# Designing a minibinder for a DUF2846 domain-containing protein

The target is a DUF2846 domain-containing protein from Flavobacteriaceae.

Target sequence: MKKSLLLLIVLIQSTLAFAQPPAETSTVYFTRANALGALINFTYFDGEEAIGKFNGLGYFVYECEPGKHLFWARSENKSFVEADLKAGGTYLIDVVPKMGGLKASVRLIPVNVSDYKMKRIQKLVTRQEAKTFTEEELEEIQTDMAEVIARGMENYEKMQEKGKDVKQLHAEMTITEEDLLFEKKSKK

Starting binder: SRELELLFWQALEVIEEALDEADDAGDDDLTDEIFAILDALQRRGGNEDSFIEAMAELASVFAARGNTAGAAELLRLIRLIRRVRAQ

In silico complex, binder last:
Amino acid sequence: MKKSLLLLIVLIQSTLAFAQPPAETSTVYFTRANALGALINFTYFDGEEAIGKFNGLGYFVYECEPGKHLFWARSENKSFVEADLKAGGTYLIDVVPKMGGLKASVRLIPVNVSDYKMKRIQKLVTRQEAKTFTEEELEEIQTDMAEVIARGMENYEKMQEKGKDVKQLHAEMTITEEDLLFEKKSKK
Amino acid sequence: SRELELLFWQALEVIEEALDEADDAGDDDLTDEIFAILDALQRRGGNEDSFIEAMAELASVFAARGNTAGAAELLRLIRLIRRVRAQ
Repeated sequence: MKKSLLLLIVLIQSTLAFAQPPAETSTVYFTRANALGALINFTYFDGEEAIGKFNGLGYFVYECEPGKHLFWARSENKSFVEADLKAGGTYLIDVVPKMGGLKASVRLIPVNVSDYKMKRIQKLVTRQEAKTFTEEELEEIQTDMAEVIARGMENYEKMQEKGKDVKQLHAEMTITEEDLLFEKKSKK
Repeated sequence: SRELELLFWQALEVIEEALDEADDAGDDDLTDEIFAILDALQRRGGNEDSFIEAMAELASVFAARGNTAGAAELLRLIRLIRRVRAQ
């Protein structure tokens, strides 16, 4: 057999051996569709990692590895969600501000679309572009809030030690693009 | 200041009540207008000045839609916020 043909066969097999299935990530929408506390920033985390910060109405889309996550948000309080995410799954956590002491409290709600009021979330996602954060912005939050992160993780560990309930985003609580579409009634 | 924070909270309660009423009535055009103004608030910096501008725009929208009570309350709150900020 000619050496040129042998090299071609080896090269073809090498490229085929490195073919991989599509990337397996999970996607989580964080939506703030209630105007209360609109001037108050909420900061969002996945475990010890800062993943976003903004005030007012808006949403962002977080891509991450599948499996177990601890999502939490901080304002004058902290709110935690334990998650177990399917590869390729899309999920929704609604961010609900509440009147706190002098500032807004934050409440994270893992969403099952079959039993949750979706209209405002659908309007928000349909009418706005997702907020994005640069690596530099996330690194700044990470540095500035290092003590907050450490205390948040301590708070979570104490909740586990005391057996306190933590909200759950279960693997089957997926959403579709259709769940996020706003369908406006026709005017006649 | 504590007083300013309470005044902005009161304005947000007026806005949220109007959103709830529009949602309950199926008035999608009004909810769309309110969301557009609040989205513009964020694009203008999401600060006190941009929120006052949003309140003024919403007062105009409410007045045009016959919600004179909501319009008057937002205008009253704008005046109080400006007074407190001047102190």

Nothing here is measured in the laboratory: all structures and effects on binding are a model's predictions.

## 1. Glu5Ala, Phe35Trp and Asn47Asp

In the binder's second helix, Phe35 lies against target Leu57, Arg120 and Lys123. What happens if it grows to tryptophan, while the binder's peripheral Glu5 and Asn47 become alanine and aspartate?

Computed binding is essentially unchanged, so the starting design remains the running best. Trp35 keeps target Leu57 but trades its other partners for Ala33, Leu124 and Arg127, suggesting that the larger ring redistributes the packing.

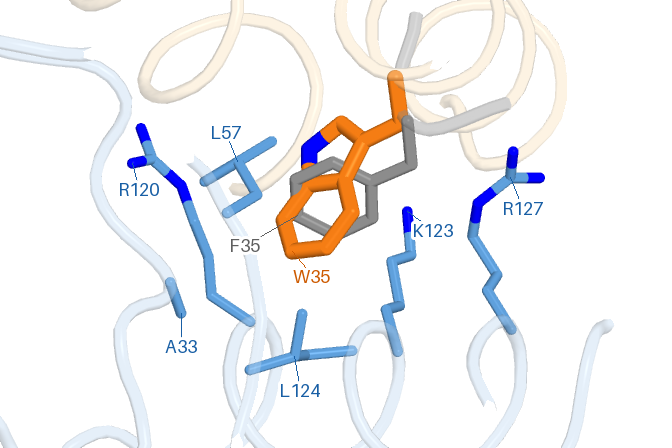
Phe35Trp, with the old side chain gray, the new one orange, and target residues including Leu57, Arg120 and Leu124 blue. Throughout, dashed lines are the polar contacts of just the one model drawn; some don't hold up in repeat predictions, and the text doesn't count them.

## 2. Arg2Ser and Phe35Trp

How does the same tryptophan fare alongside Arg2Ser, which shortens a first-helix side chain resting on target Leu102?

Predicted affinity holds about level, and neither replacement is kept. Trp35 finds the same partners again, while Ser2 only grazes target Leu102. Extra bulk at position 35 shows no clear advantage in either combination.

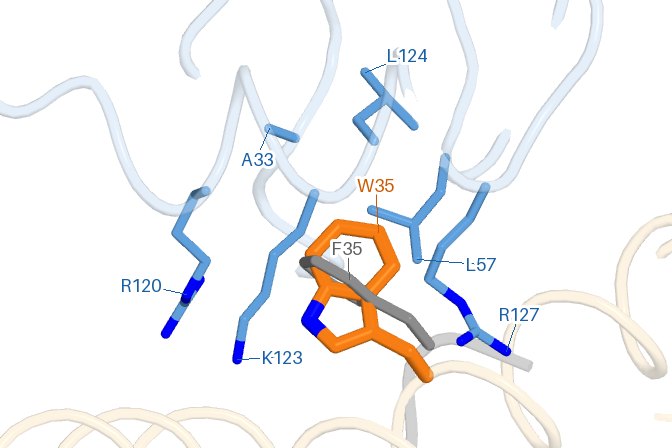
Phe35Trp among target Ala33, Leu57, Leu124 and Arg127.

## 3. Asp29Leu, Phe35Val and Asp39Gln

Along the binder's second helix, Asp29 forms a salt bridge with target Lys184, Phe35 covers target Leu57, and Asp39 hydrogen-bonds to target Gln128. What do leucine, valine and glutamine do in their places?

This mutant is less likely to bind, by the model, which cannot place it reliably on the target. Removing acids beside a basic surface and shrinking a central side chain could both contribute.

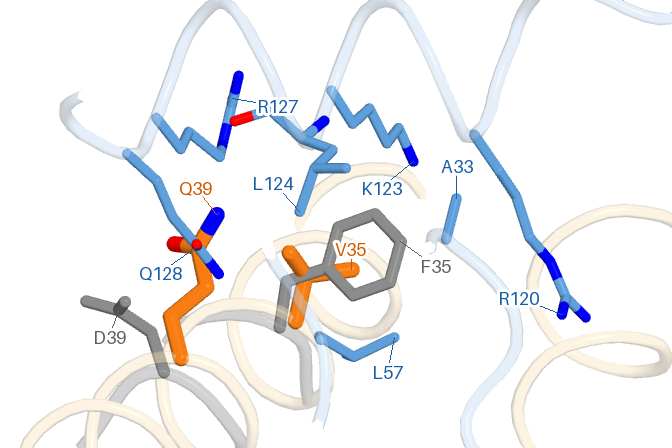
Phe35Val and Asp39Gln, overlaid on the earlier design's pose, near target Leu57, Arg127 and Gln128.

## 4. Phe8Arg, Phe35Tyr and Leu38Trp

Binder Phe8 contacts target Leu39, while binder Phe35 and Leu38 share target Leu57. What follows from giving these positions a charge, a hydroxyl and a double ring, respectively?

Predicted affinity decreases, and the binding geometry is uncertain. Arginine may suit a leucine neighbour poorly, or tryptophan may crowd the site, but the effects cannot be separated.

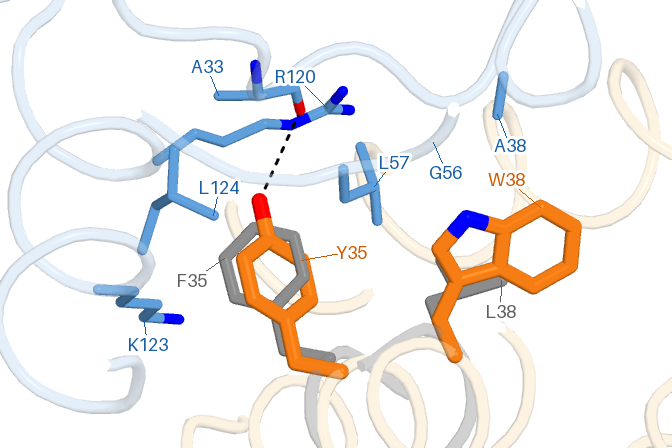
Phe35Tyr and Leu38Trp beside target Ala38, Gly56, Leu57 and Leu124.

## 5. Glu16Asp and Asp32Glu

Binder Glu16 lies along target Asn34 to Leu36, bonds to the Ala35 backbone and pairs with Arg120. Binder Asp32 pairs with target Arg127 and Lys184. What if the two acids exchange lengths?

Computed binding goes down. Asp16 still holds target Ala35 and Arg120 but leaves Asn34 and Leu36, and Glu32 touches target Arg127 without the former salt bridges. Since charge is conserved, reach and geometry probably matter.

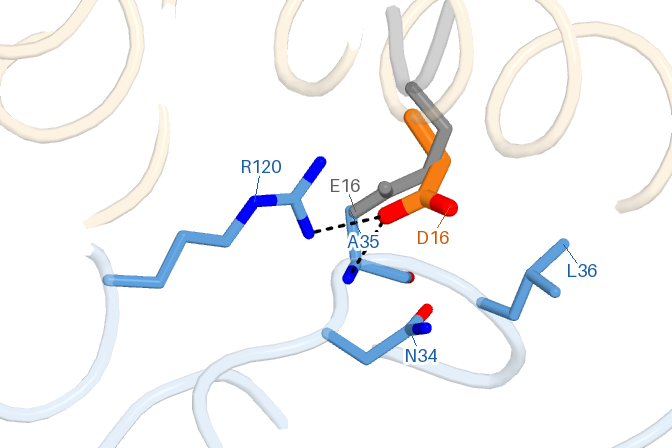
Glu16Asp with target Asn34, Ala35, Leu36 and Arg120.

## 6. Thr31Glu

Thr31, in the binder's second helix, sits against target Lys123. What does a glutamate do here?

It brings a large predicted gain, and this mutant becomes the running best. Glu31 forms salt bridges with target Lys119 and Lys123, and nearby pairings shift, with binder Asp23 moving from target Arg120 to Lys119. A long, negative side chain appears to complement this basic helix better than neutral threonine.

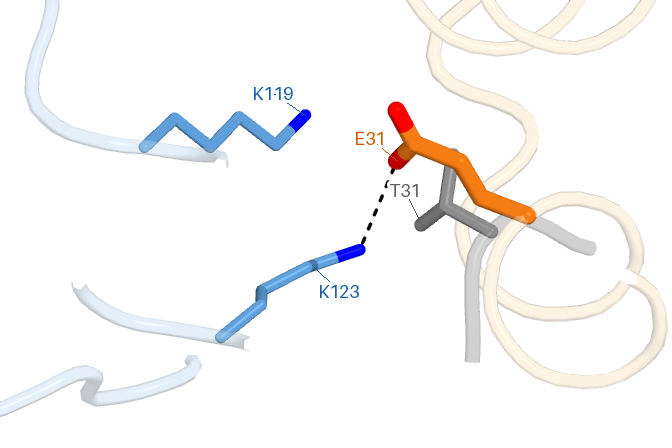
Thr31Glu with target Lys119 and Lys123.

## 7. Glu5Arg

In the running best, Glu5 of the first helix leans on target Lys103. What comes of reversing its charge?

The replacement is expected to reduce affinity. Arg5 touches target Leu102 and Lys103 and hydrogen-bonds to the Leu102 backbone, but placing a positive charge beside a lysine may cost more than that bond returns.

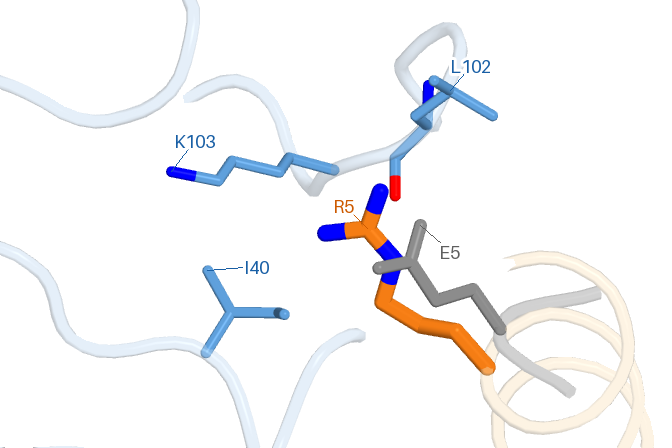
Glu5Arg near target Ile40, Leu102 and Lys103.

## 8. Phe35Met

Binder Phe35 now meets target Leu57, Arg120 and Arg127. How does a flexible methionine compare with the ring?

Computed binding goes down sharply. Met35 settles against only target Leu124, and binder Asp39 loses its salt bridge to target Arg127. In this background, the slimmer side chain seems unable to cover the same surface.

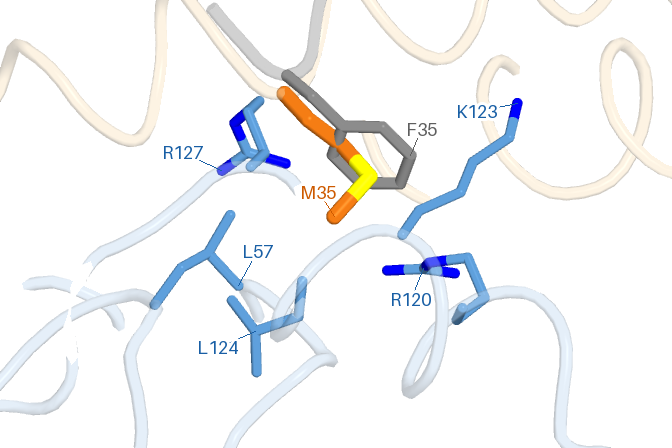
Phe35Met among target Leu57, Arg120, Leu124 and Arg127.

## 9. Glu5Val and Asn47Tyr

Binder Glu5 contacts target Lys103, and Asn47, in a binder loop, skims target Leu39. What if both become more hydrophobic?

The result is a large predicted loss. Val5 scarcely reaches target Leu102, Tyr47 finds no lasting partner, and binder Gly46 loses its backbone hydrogen bond to target Asn55. The mutant apparently gives up polar interactions while burying little of its new side chains.

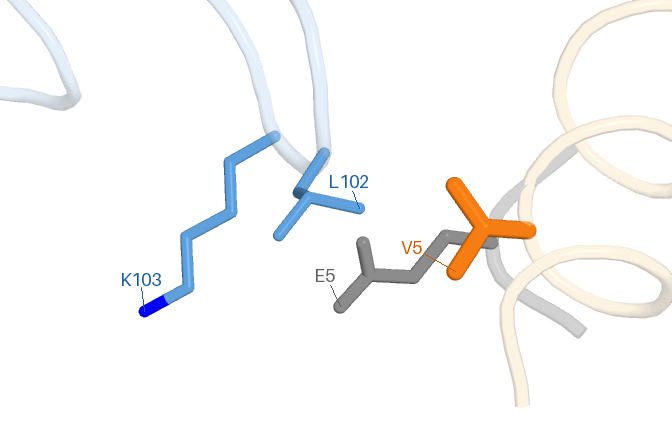
Glu5Val beside target Leu102 and Lys103.

## 10. Leu12Ser and Phe35Met

Leu12, in the binder's first helix, lies across the target loop from Ala35 to Ala38. What happens when it becomes serine and methionine again replaces the Phe35 ring beside target Leu57?

Predicted affinity increases greatly, and both replacements join Glu31 in the running best. Ser12 touches target Leu36 and hydrogen-bonds to the Gly37 backbone, while Met35 lies against target Arg120, Lys123 and Leu124.

Only Ser12 distinguishes this design from mutant 8, so serine accounts for the turnaround when Met35 is present. A small polar residue may let the helix sit closer to the loop, consistent with binder Glu13 now reaching target Leu36.

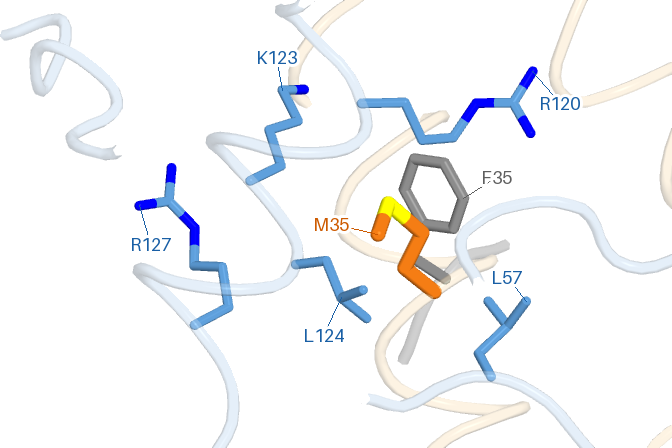
Phe35Met with target Leu57, Arg120, Lys123 and Leu124.

## 11. Asp28Tyr, Gly46Tyr and Glu48Leu

Binder Asp28 pairs with target Lys119 and Lys123, the binder's Gly46 backbone bonds to target Asn55, and third-helix Glu48 brushes target Leu39. How do bulky, uncharged residues fare at these sites?

By the model, this mutant is far less likely to bind. Tyr46 spreads over target Ala38, Leu39, Asn55 and Gly56, but Tyr28 leaves its former partners for target Lys185, and binder Glu31 loses a salt bridge to target Arg120. Weaker charge pairing may outweigh the added packing.

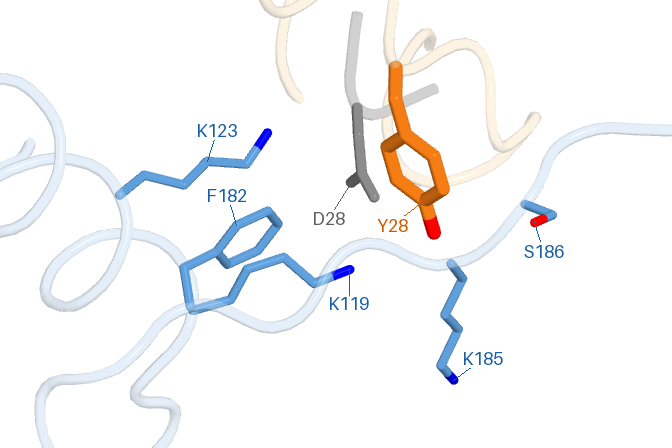
Asp28Tyr near target Lys119, Lys123, Phe182 and Lys185.

## 12. Trp9Tyr, Asp23Pro and Glu48Leu

Binder Trp9 nestles among target Leu36, Gly37, Lys98, Met99 and Ala104, and binder Asp23 pairs with target Lys117 and Lys119. What if they become tyrosine and proline, with leucine again replacing the peripheral Glu48?

Predicted affinity decreases steeply, and no dependable bound arrangement emerges. Tyrosine may underfill the tryptophan site, while proline removes a charge and could distort the first helix.

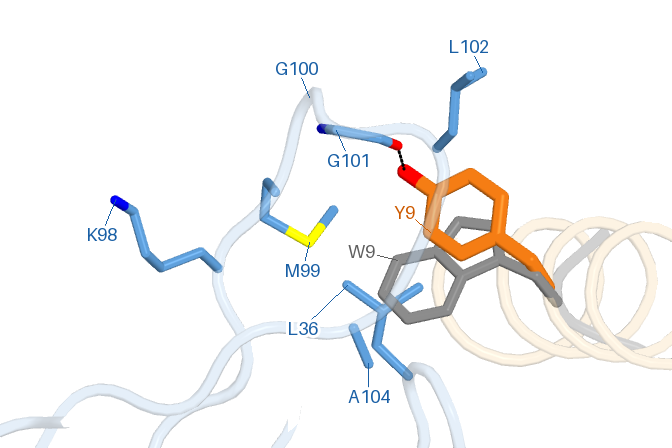
Trp9Tyr among target Leu36, Lys98, Met99 and Ala104.

## 13. Leu6Met, Ser12Leu and Leu38Phe

On the binder, Leu6 just reaches target Met99, Ser12 bonds to target Gly37, and Leu38 rests on target Leu57. What comes of restoring Leu12 together with Met6 and Phe38?

The combination is expected to reduce affinity substantially. Phe38 adds contact with target Ala35 and Ala38, Met6 has no stable partner, and Leu12 touches target Gly37 and Ala38 without the hydrogen bond. Losing serine is a plausible cause, given mutant 8, though it is not isolated here.

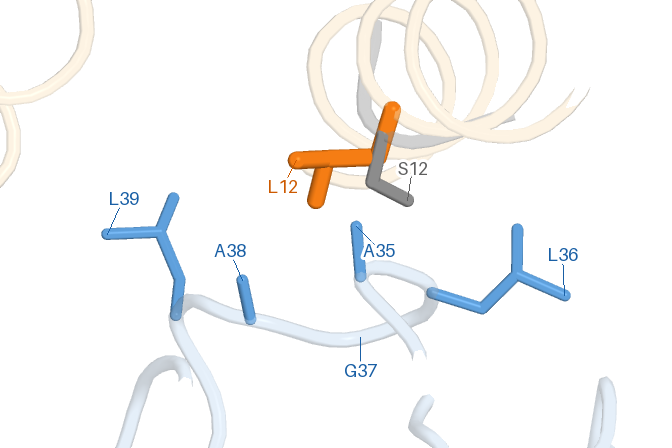
Ser12Leu beside target Leu36, Gly37 and Ala38.

## 14. Ser12Phe and Phe51Arg

Binder Ser12 meets target Leu36 and Gly37, while Phe51 of the binder's third helix covers target Ala38 and Leu39. What do a ring at the first position and a charge at the second do?

They produce a large predicted loss. Phe12 shifts to target Ala38 and Leu39 with no bond to Gly37, Arg51 retains only target Leu39, and binder Phe8 loses that leucine. Bulk at position 12 may again disturb the fit, though arginine could share the blame.

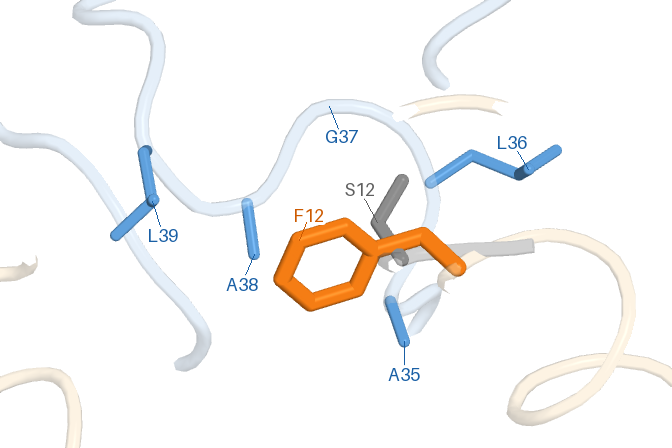
Ser12Phe with target Gly37, Ala38 and Leu39.

## 15. Gly26Leu and Asn47Met

The binder's loop residues Gly26 and Asn47 make only glancing contact with target Lys119 and Leu39, respectively. How do longer, nonpolar side chains behave there?

Computed binding goes down. Both new residues stay at the fringe of the interface, so the contacts do not explain the result.

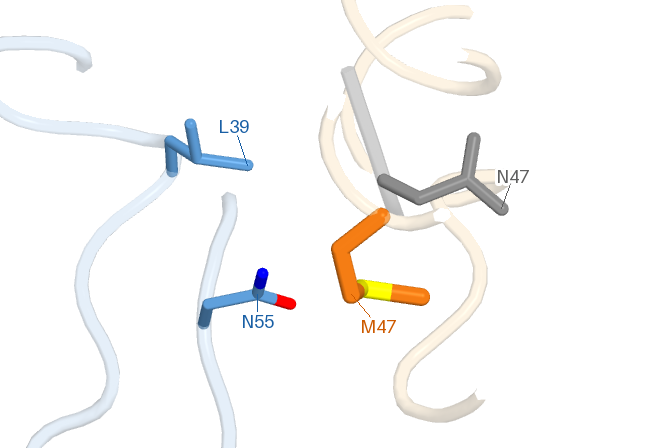
Asn47Met near target Leu39 and Asn55.

## 16. Ser12Ile, Asp23Trp and Asp32Tyr

Binder Ser12 bonds to target Gly37, binder Asp23 pairs with target Lys117 and Lys119, and binder Asp32 with target Lys123 and Arg127. What if all three become larger and less polar?

The model finds binding much less likely and cannot settle on a placement. Isoleucine lacks serine's hydroxyl, and the aromatics remove acids facing the basic helix; any of these changes could contribute.

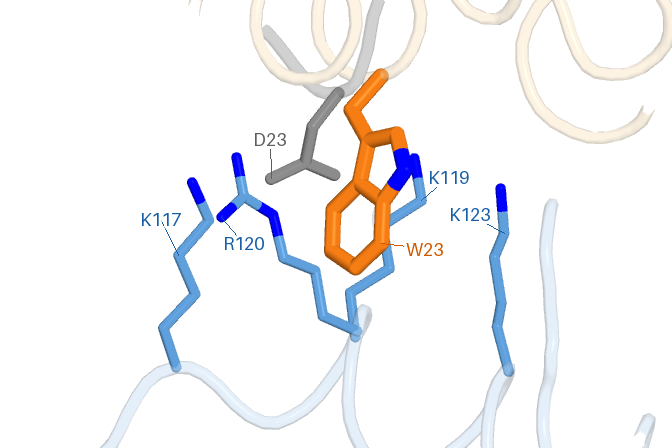
Asp23Trp with target Lys117, Lys119, Arg120 and Lys123.

## 17. Gly26Arg and Glu31Asp

Binder Gly26 lies at the edge of target Lys119, and binder Glu31 now bridges target Arg120 and Lys123. What follows from putting arginine in the loop and shortening the acid?

Predicted affinity decreases. Asp31 keeps target Lys123 but not Arg120, and Arg26 approaches the target's positive Lys185. Shorter reach and charge repulsion are both reasonable explanations.

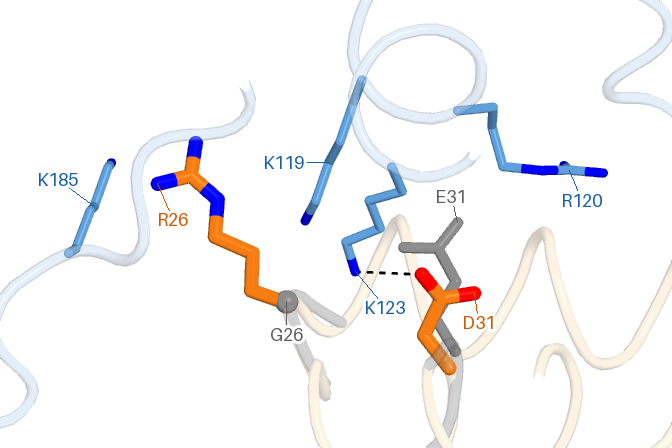
Glu31Asp and Gly26Arg near target Lys119, Arg120, Lys123 and Lys185.

## 18. Asp20Tyr, Asp32Phe and Leu38Ile

Binder Asp20 pairs with target Arg120, binder Asp32 with target Lys123 and Arg127, and binder Leu38 touches target Leu57. What happens when the acids become aromatic and the leucine becomes isoleucine?

Computed binding goes up, and all three replacements enter the running best. Phe32 lies against target Lys123, Arg127 and Phe182. Ile38 contacts target Gly56 and Leu57, forming a hydrogen bond between its own backbone and that of Leu57, while Tyr20 hardly engages target Arg120. The new packing and backbone bond probably repay the lost salt bridges, but no single replacement can be credited.

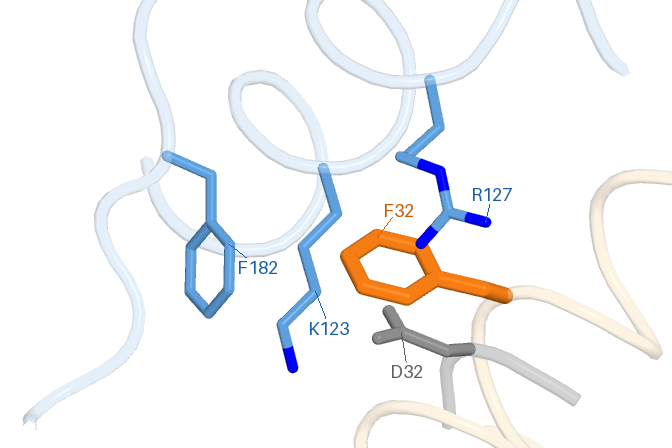
Asp32Phe with target Lys123, Arg127 and Phe182.

## What this target wants from a binder

The best design overall is mutant 18, with a large predicted gain over the start. It carries Leu12Ser, Asp20Tyr, Thr31Glu, Asp32Phe, Phe35Met and Leu38Ile, and its interface is modelled with confidence.

Final binder: SRELELLFWQASEVIEEALYEADDAGDDDLEFEIMAIIDALQRRGGNEDSFIEAMAELASVFAARGNTAGAAELLRLIRLIRRVRAQ

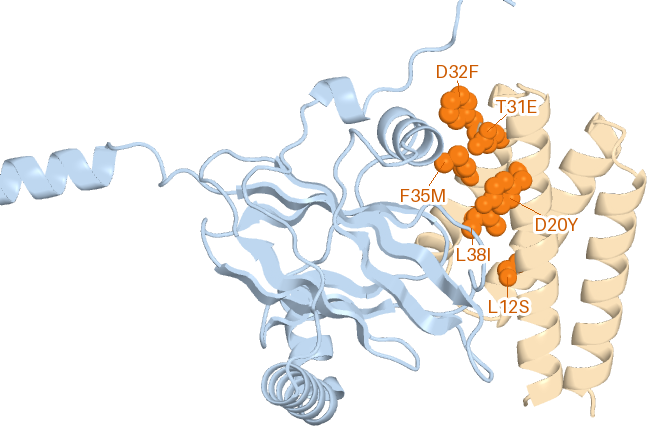
The final complex, with the target pale blue, the binder pale orange, and side chains that differ from the start as orange spheres.

Opposite the target's basic helix, the predictions favor acids. Binder Glu16, Asp23, Asp28 and Glu31 together engage target Lys119, Arg120 and Lys123, with the clearest evidence for glutamate at position 31. Not every acid is needed: phenylalanine at position 32 can lie against the long basic side chains and target Phe182.

At the target loop around Gly37, they favor a small hydrogen-bond donor at binder position 12, at least when methionine occupies position 35. Nonpolar packing surrounds this site, with binder Trp9 between target Leu36 and Met99, binder Phe8 and Phe51 on target Leu39, and binder Met35 and Ile38 on target Leu57. Met35 is favored only alongside Ser12. The backbones of binder Ile38 and Gly46 add hydrogen bonds to target Leu57 and Asn55.

The predictions argue against positive charges near the target's lysines, bulk at position 12 alongside Met35, shorter acids at positions 16 and 31, and large hydrophobic residues in the binder's loops. Most of these warnings rest on combined replacements, so they are less certain for any one position.